A tryptophan on one helix of a CARD domain-containing protein from catfishes (Siluroidei) offered the largest side chain at the site considered here. Around it lay a mix of hydrophobic and polar residues from helices and loops, and facing it was a nanobody of 119 residues. The structures and outcomes were all computed, so every statement about binding is a prediction with no measured affinity behind it.

The target, possibly one domain of the full protein: MEMLRKNKVFLIDTLSTDSIIVLQHVQNDNIITKRDYNNLNQPKDTGEKIIINLLDNVMGKGEETCQKLLKMLEKKELQEIFPQLKELSITQQTPQQTSEERTNGPVMTPAAEQSKGFEFVDKHRGALIQRVTSVMEIADGLLSKQMITNEVYNTIQAAATSQEKMRIMYWSFNSRAVKGEFYRILKQKQPYLVQDLEQEM

The starting nanobody: QVQLVESGGGLVQAGGSLRLSCAASGSTLSNDLMGWYRQAPGKQRELVAAIFGNGFPAYADSVKGRFTISRDNAKNTVYLQMNSLKPGDTAVYYCNLLVKRFGGIRSYWGQGTQVTVSS

This is the structural model for those sequences.
């Protein structure tokens, strides 16, 4: 997961001061197995080494596990132990680039759509801000799947122009799954826009 | 640990004005959205206005042209100037903060301040 990679040094520095409590929380939240916990909790390893190995283990398990770790780091208990986590404001990062993008399979699978959608959304930010007009229909779909909050939806609705609605929507993107669903709905509502941008050049 | 403190509510006659303030503390506000919601008795909470850190505002249709949202980033404070108030604007006004964090957007709410507009 790209967000973990981009913040790896910060997370290592912050969490290494109490690596054992971090391991206990990730095991308790079922982010790692008991076997993983035992393998990571090596008495000879420094706290820094333990956190490095934990992050590598979590990233190796895939995007879902990375999201579970990120949610765990927002818990009150962890932010009380590691105050720097409270002060970290997460900007919308370029969505996670992973080598887990599937080889070419059926285009109609939801996972394949999400991978294609992630790349499409990142590649075409400028064009989509200018040319998407079905913004509220997309926002309705995202809200119904609980992929945006009511507060984000309300703000998109209140913006005066489609361009500003799209800037708010881009601000709100926080996962590959949300971007994939955006792509799926956009493809249904504005198929010629999607076709044009995918066939550009 | 994020705290939002509203002030400036009260009783005002129709056609009058009020200015609400909301101060945010306990958070780094580098990528955030602040705003105001309101809730009248028996109604759902509704967005009134919101403003990004760069000063770009959004308004509900019901208040457009009458209310102005602004913010002072040095003080982490958002303001709502409410002009030409109507009895229908009577509600509890809540400050809202949306912050991007690991794993998503976090939403924080103030305690609310009463605005009452008498005819």
């Amino acid at each position: 997961m790209e967000m973990l990679r981009k913040n790896k040094v910060f997370l290592i520095d912050t969490l290494s001061t109490d690596s054992i409590i971090v391991l206990q929380h990730v095991q308790n939240d079922n982010i790692i197995t008991k076997r993983d916990y035992n393998n990571l909790n090596q008495p000879k390893d420094t706290g820094e080494k333990i956190i490095i190995n934990l992050l590598d283990n979590v990233m190796g398990k895939g995007e879902e596990t990375c999201q579970k770790l990120l949610k765990m780091l927002e818990k009150k208990e962890l932010q009380e132990i590691f105050p720097q986590l409270k002060e970290l404001s997460i900007t919308q990062q370029t969505p996670q680039q992973t080598s887990e993008e599937r080889t070419n399979g059926p285009v109609m699978t939801p996972a394949a759509e999400q991978s294609k959608g992630f790349e499409f959304v990142d590649k075409h930010r400028g064009a989509l801000i200018q040319r998407v007009t079905s913004v509220m229909e997309i926002a309705d779909g995202l809200l119904s799947k609980q992929m945006i909050t009511n507060e984000v939806y309300n703000t998109i609705q209140a913006a005066a122009t489609s361009q500003e609605k799209m800037r708010i929507m881009y601000w709100s993107f926080n996962s590959r799954a949300v971007k994939g669903e955006f792509y799926r709905i956009l493809k249904q509502k504005q198929p010629y826009l999607v076709q044009d941008l995918e066939q550009e050049m | 640990q994020v705290q939002l403190v509203e002030s400036g509510g009260g009783l005002v006659q129709a056609g009058g004005s009020l200015r609400l303030s909301c101060a945010a503390s306990g958070s780094t506000l580098s990528n955030d959205l602040m705003g105001w919601y309101r809730q009248a008795p028996g109604k759902q909470r509704e967005l009134v206005a919101a403003i990004f850190g760069n000063g770009f505002p959004a308004y509900a249709d019901s208040v457009k042209g009458r209310f102005t949202i602004s913010r002072d980033n040095a003080k982490n404070t958002v303001y709502l100037q409410m002009n030409s108030l109507k009895p229908g604007d009577t509600a509890v006004y809540y400050c809202n903060l949306l912050v991007k964090r690991f794993g998503g957007i976090r939403s924080y709410w103030g305690q609310g301040t009463q605005v009452t507009v008498s005819s």

Numbering runs sequentially along each chain rather than following an antibody scheme. Numbers above 119 belong to the target, and lower ones to the binder unless I say otherwise.

At the start, the target's W171 was surrounded by the binder's L33, F52, L98, K100 and I105, and hydrogen-bonded to N31. The framework reached N154 and E151, while CDR2 lay against A158, E164 and I168. Each variant was made from the best design so far, the incumbent, and compared with it.

The first variant, A58->F/L98->F, scored far below the starting design. F58 left A158 for E164 and I168, while F98 kept the leucine's contacts with E151 and W171 and added V152. The nanobody shifted, taking L33 off T155 and both Y37 and L47 off N154. The two rings may have needed more room than the original pose allowed.

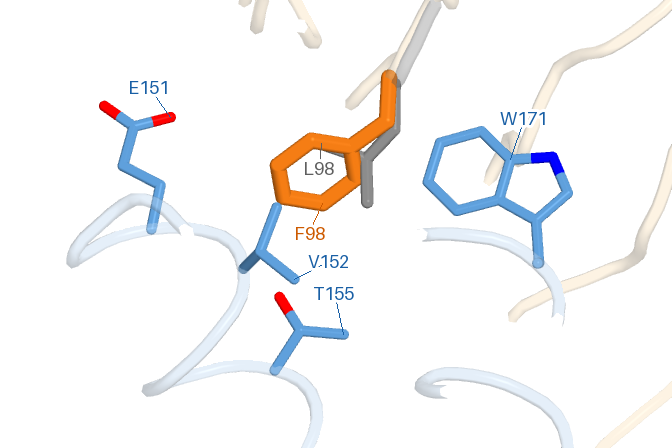
L98->F near the target's E151, V152, T155 and W171, with the old binder laid onto the new pose; close-ups show old side chains in gray, new ones in orange and target residues in blue. Dashes in these pictures mark polar contacts in a single prediction; some don't hold up in repeat predictions, and the text doesn't count them.

A58->M/S107->R was predicted to be very harmful. A58 had rested on A158, and S107 had only grazed E151. An arginine near that glutamate might look attractive, but this variant could not be placed on the target with confidence, leaving no contacts to explain the result.

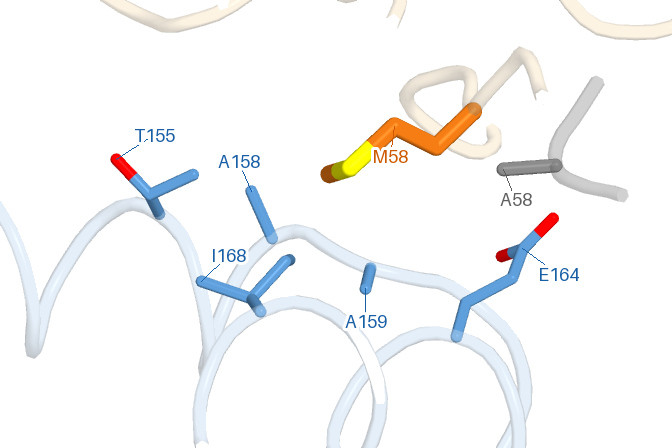
A58->M with the target's T155, A158, A159, E164 and I168.

With S30->T/A50->L, the design was far inferior by the score. Position 30 had no lasting target contact in either form. A50 in CDR2 had just brushed T155, whereas the longer leucine reached I168. The binder moved, bringing F52 and F56 onto R167 and giving up L33's contact with T155 and the framework's hold on N154. I would suspect crowding at position 50.

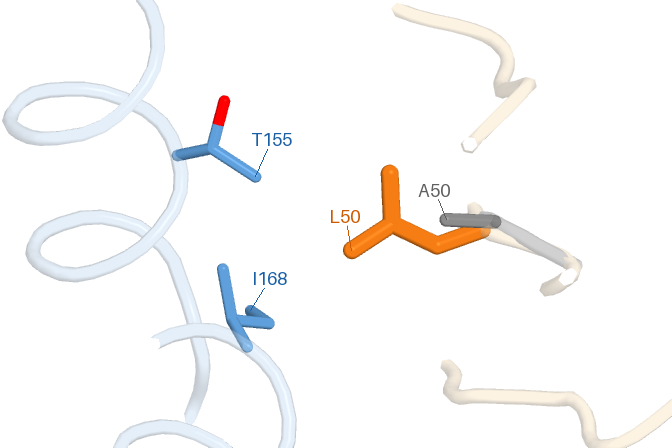
A50->L between the target's T155 and I168, with the old binder superposed on the new pose.

R106->H/S107->W also scored far below the incumbent. In CDR3, R106 had formed a salt bridge with the target's E74, and the shorter, mostly neutral histidine found no steady partner. W107 settled against T149, but the pose changed and Y37 lost its hydrogen bond to N154. The missing charge, the added bulk or both could have been responsible.

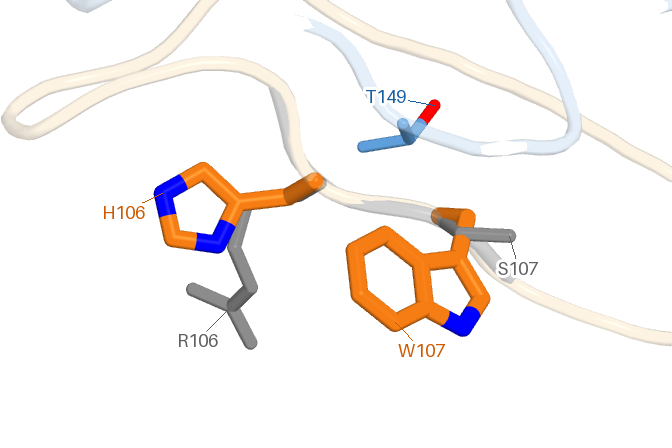
R106->H/S107->W and the target's T149, with the old binder overlaid on the new pose.

K100->R/I105->L was predicted to be harmful. K100 had both lain against W171 and hydrogen-bonded to its backbone. Arginine kept that bond and added another to the backbone of F173, but lost the packing, and the pose shifted. L105 touched W171 and S172 just as isoleucine had. The extra hydrogen bond may have been a poor exchange for covering the tryptophan.

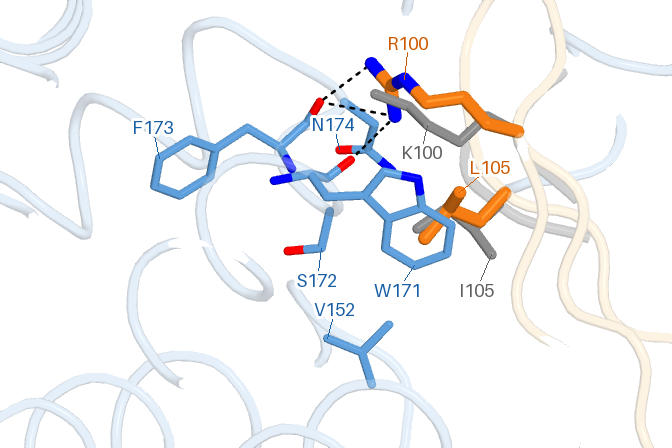
K100->R/I105->L beside the target's W171, S172, F173 and N174, with the old binder fitted to the new pose.

The variant L98->I/R106->N was inferior by the score. I98 retained E151 and W171 and picked up V152, but in the shifted pose I105 came away from W171. N106, being short and uncharged, could not preserve the salt bridge to the target's E74. Either loss might account for the decline.

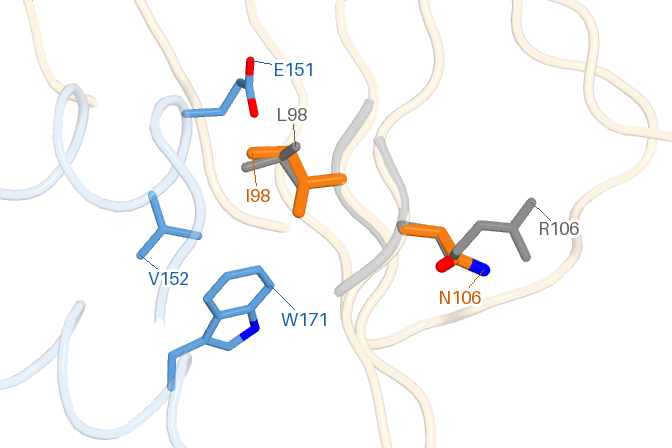
L98->I/R106->N with the target's E151, V152 and W171, the old binder being aligned to the new pose.

G104->Y/I105->F scored above the incumbent. Y104, like the glycine before it, only skimmed N174. F105, however, kept W171 and S172 and extended to T149, V152 and N174. Nearby, K100 gained contact with N174 and G103 made a backbone-to-backbone hydrogen bond with it, while F52 reached T155. The broad phenyl ring probably filled this patch better than isoleucine, although the tyrosine could have helped shape the loop. Both mutations were carried forward in the new incumbent.

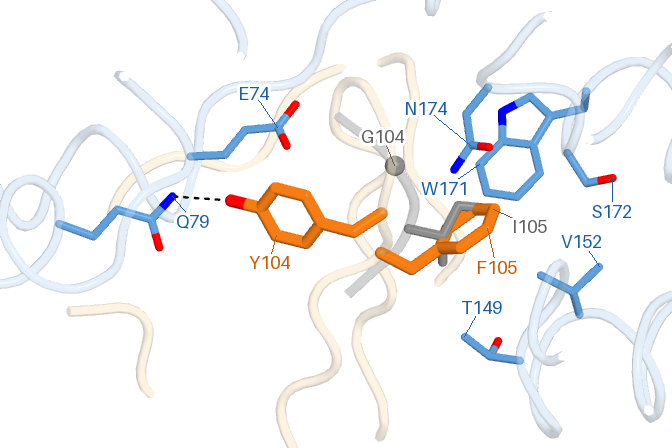
G104->Y/I105->F among target residues including T149, V152, W171, S172 and N174.

Against that design, A58->L/F102->H was predicted to be harmful. A58 now sat only lightly against T155 and A158, and leucine reached to A159 and I168 instead. Position 102 stayed at the fringe of N174 with either ring. The pose moved and broke a hydrogen bond that S107 made to E151 in the incumbent. A larger residue at 58 had again accompanied a decline, suggesting limited room there.

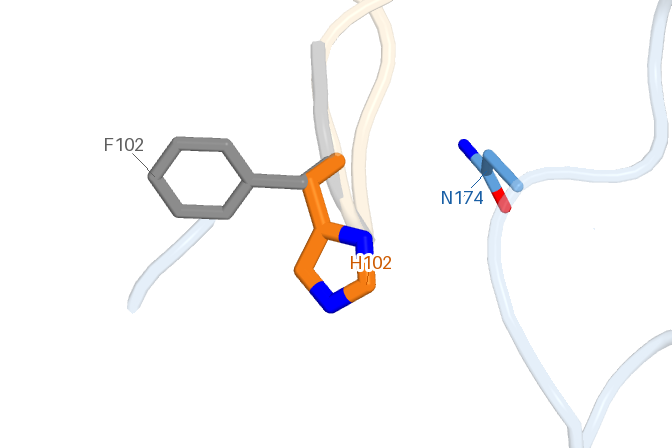
F102->H near the target's N174, with the old binder placed onto the new pose.

L98->K/V99->F was far inferior by the score. L98 had packed against E151 and W171, while V99 had no regular target contact. No reliable pose emerged, so the cause is uncertain. Lysine could in principle pair with E151, but its charge may have been hard to accommodate in a spot previously filled by leucine.

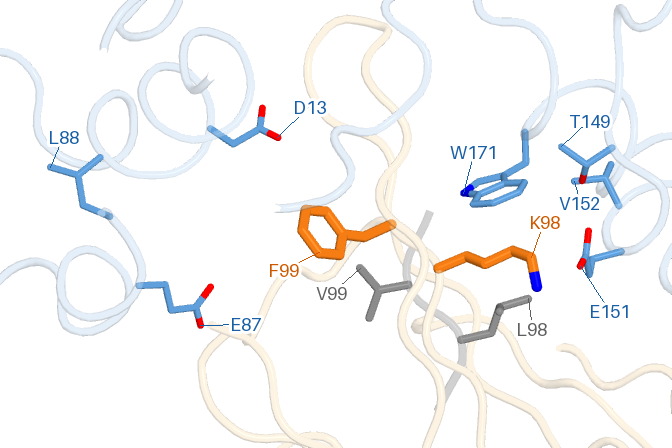
L98->K/V99->F with target residues including T149, E151, V152 and W171.

L98->P/R101->K scored well below the incumbent. Proline lost E151 and hardly reached W171, and its constrained backbone may have distorted the base of CDR3. R101 had only glancing contacts, and K101 made a backbone hydrogen bond to N174. The pose nevertheless shifted, parting F52 from T155 and S107 from E151.

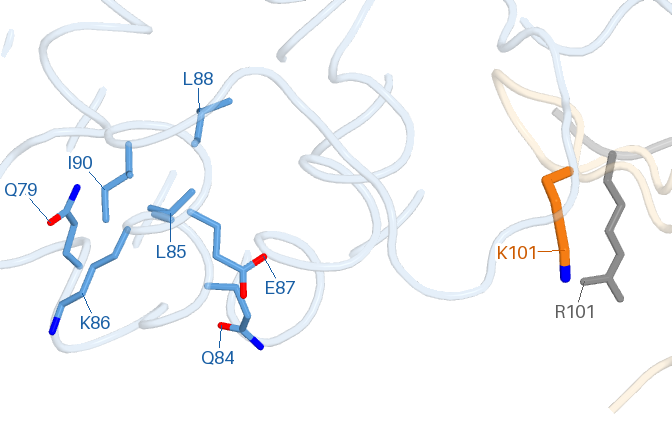
R101->K near the target's Q79, Q84, K86, E87 and L88.

L33->Y/G103->L was predicted to be harmful. In CDR1, Y33 kept T155 and W171 and added I168, while F52 lost both T155 and I168 as the binder moved. The tyrosine may simply have displaced its neighbor. L103 still bonded to N174 through its backbone, but glycine's backbone-to-backbone pairing was gone.

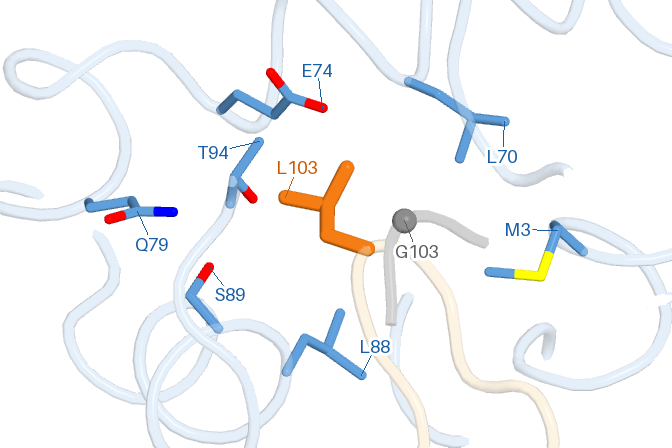
G103->L near the target's L70, E74, Q79 and L88, with the old binder superposed on the new pose.

By the score, L98->Y/Y104->R was greatly inferior. Y98 kept E151 and W171, added V152, and both packed against and hydrogen-bonded to T149. R104 lost even the tyrosine's faint contact with N174. The shifted binder gave up the Y37 bond to N154, the F52 contact with T155 and the backbone pairing of G103 with N174. A richer set of contacts at one position had not made a better design.

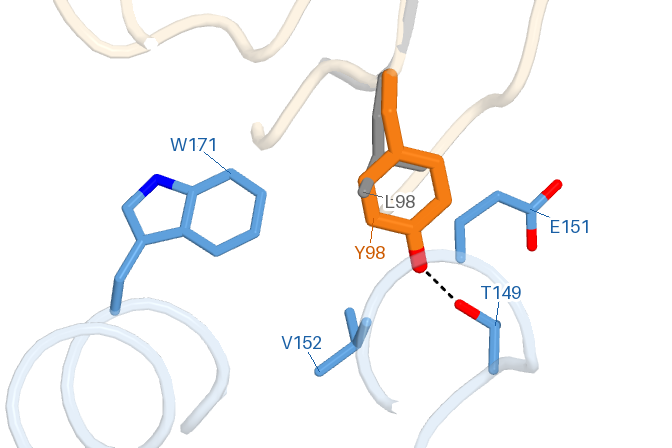
L98->Y with the target's T149, E151, V152 and W171, the old binder being overlaid on the new pose.

L33->P/K100->I was predicted to be severely harmful. P33 lost T155 and scarcely touched W171. I100, with no amino group to offer, lost the hydrogen bond to W171's backbone and packed only against S172. In the altered pose, L98 and F105 also left W171. Although N31 gained some packing there, the likely problem was the loss of so much of the tryptophan's cover.

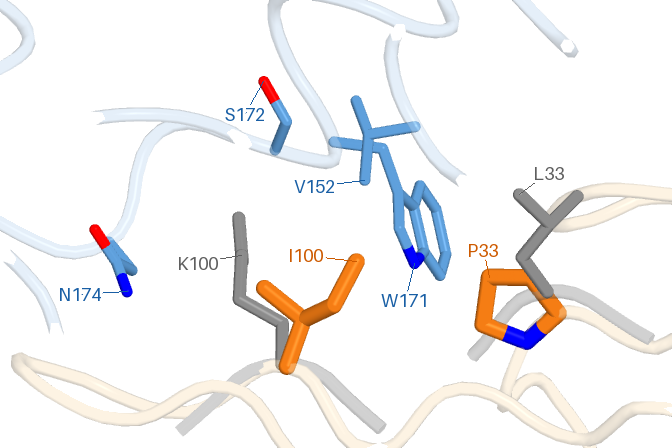
L33->P/K100->I around the target's V152, W171, S172 and N174, with the old binder fitted to the new pose.

S27->T/F52->L was superior by the score. Neither residue at 27 held a contact with the target. L52 kept the phenylalanine's contacts with I168 and W171 but released T155, and as the pose adjusted, A50 closed onto that threonine. Y37 lost its bond to N154, which was evidently dispensable here. The smaller leucine may have let CDR2 seat more comfortably, though an indirect effect of T27 cannot be excluded. This variant became the incumbent, with both mutations retained.

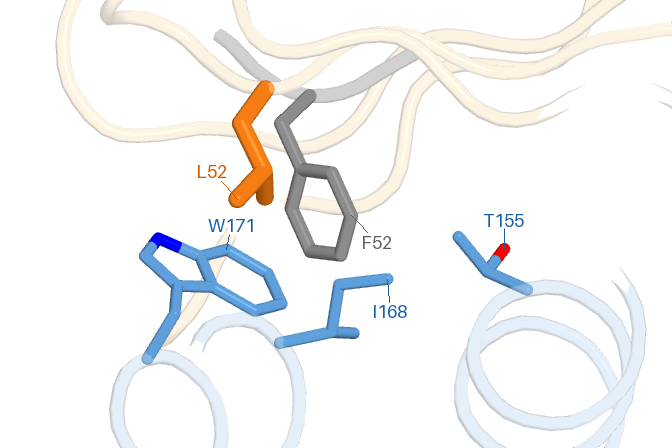
F52->L beside the target's T155, I168 and W171.

A50->L/F105->Y scored far below this incumbent. L50 exchanged T155 for I168. Y105 kept most of the phenylalanine's packing, lost N174 and hydrogen-bonded to the backbone of S172. CDR2 moved onto R167, while L33 left T155, L47 left N154 and N31 lost its bond to W171. Much the same displacement had accompanied A50->L earlier, which pointed to the leucine without clearing the tyrosine.

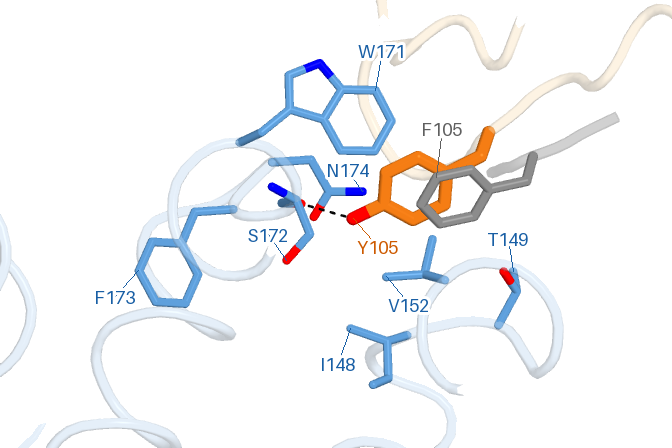
F105->Y among target residues including T149, V152, W171, S172 and N174.

F56->Y/Y59->S was predicted to be harmless, scoring about level with the incumbent. Y56 traded E164 and I168 for R167, position 59 remained barely in reach of A158, and Y104 picked up the target's Q84. This edge of CDR2 seemed able to accept either arrangement, and the incumbent stayed.

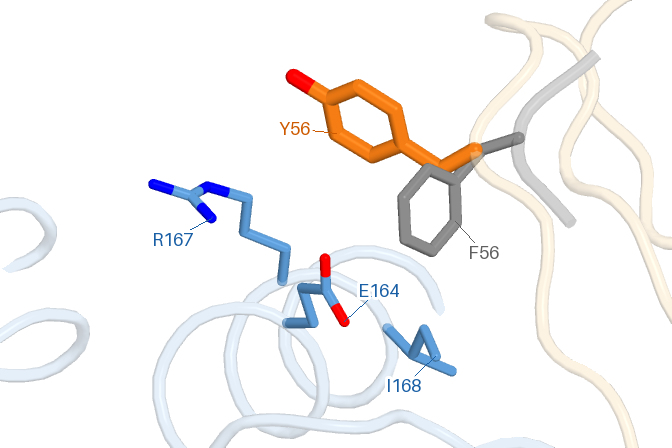
F56->Y near the target's E164, R167 and I168.

L98->W/F102->L was much inferior by the score. L98 in this incumbent packed only against W171, and tryptophan added T149 and E151. L102 remained peripheral. Elsewhere, the hydrogen bonds from S107 to E151 and from the R101 backbone to N174 disappeared, and F56 traded E164 for R167. The large ring may have gained its contacts at its neighbors' expense.

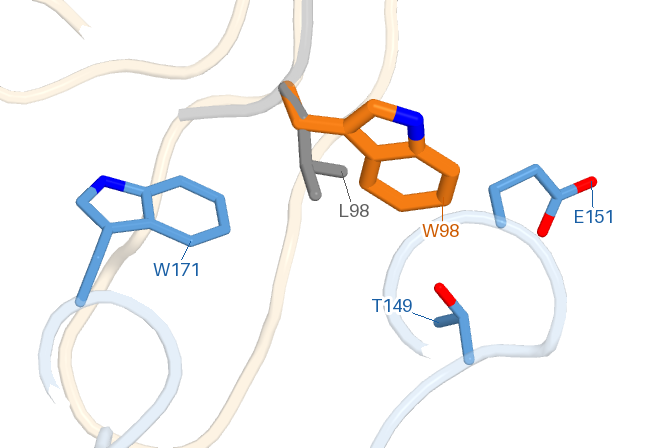
L98->W against the target's T149, E151 and W171, with the old binder aligned to the new pose.

The best design overall therefore carried S27->T/F52->L/G104->Y/I105->F. It scored far above the starting nanobody, and its interface was predicted with confidence.

Its sequence: QVQLVESGGGLVQAGGSLRLSCAASGTTLSNDLMGWYRQAPGKQRELVAAILGNGFPAYADSVKGRFTISRDNAKNTVYLQMNSLKPGDTAVYYCNLLVKRFGYFRSYWGQGTQVTVSS

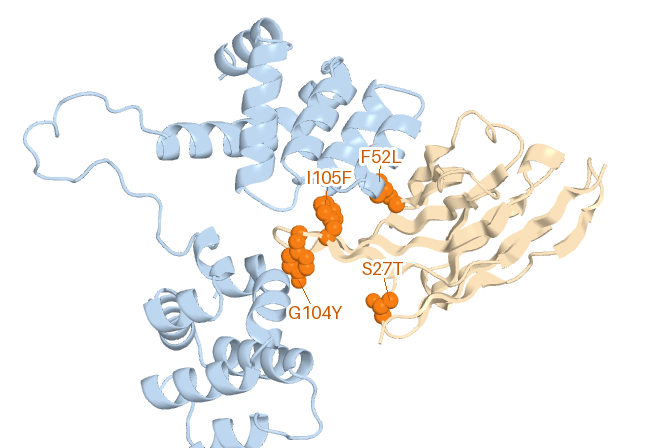
The final complex, with the target in pale blue, the binder in pale orange and the side chains that differ from the start as orange spheres.

What the predictions favored against this target was a close-fitting, largely hydrophobic collar around W171. Leucines at binder positions 33, 52 and 98 supplied much of it, with phenylalanine at 105 spreading across T149, V152, S172 and N174. N31 added a hydrogen bond, and lysine at 100 offered both a chain to lie against the tryptophan and a donor for its backbone. Beside the collar, the CDR3 backbone at R101, G103 and Y104 bonded to N174, while S107 and W109 met E151. Small alanines at 50 and 58 suited the surface around T155, A158 and A159, and position 56 appeared to accept either phenylalanine or tyrosine.

The predictions argued against extra bulk at 50 and 58, proline at 33 or 98, and replacing K100 or R106. They also favored leaving L98 alone, since variants with aromatic, charged or even isomeric replacements all scored lower. Because every mutation came paired with another, these preferences remain inferences. The most consistent warning was against new contacts that came with the loss of established ones around W171, T155 and N174.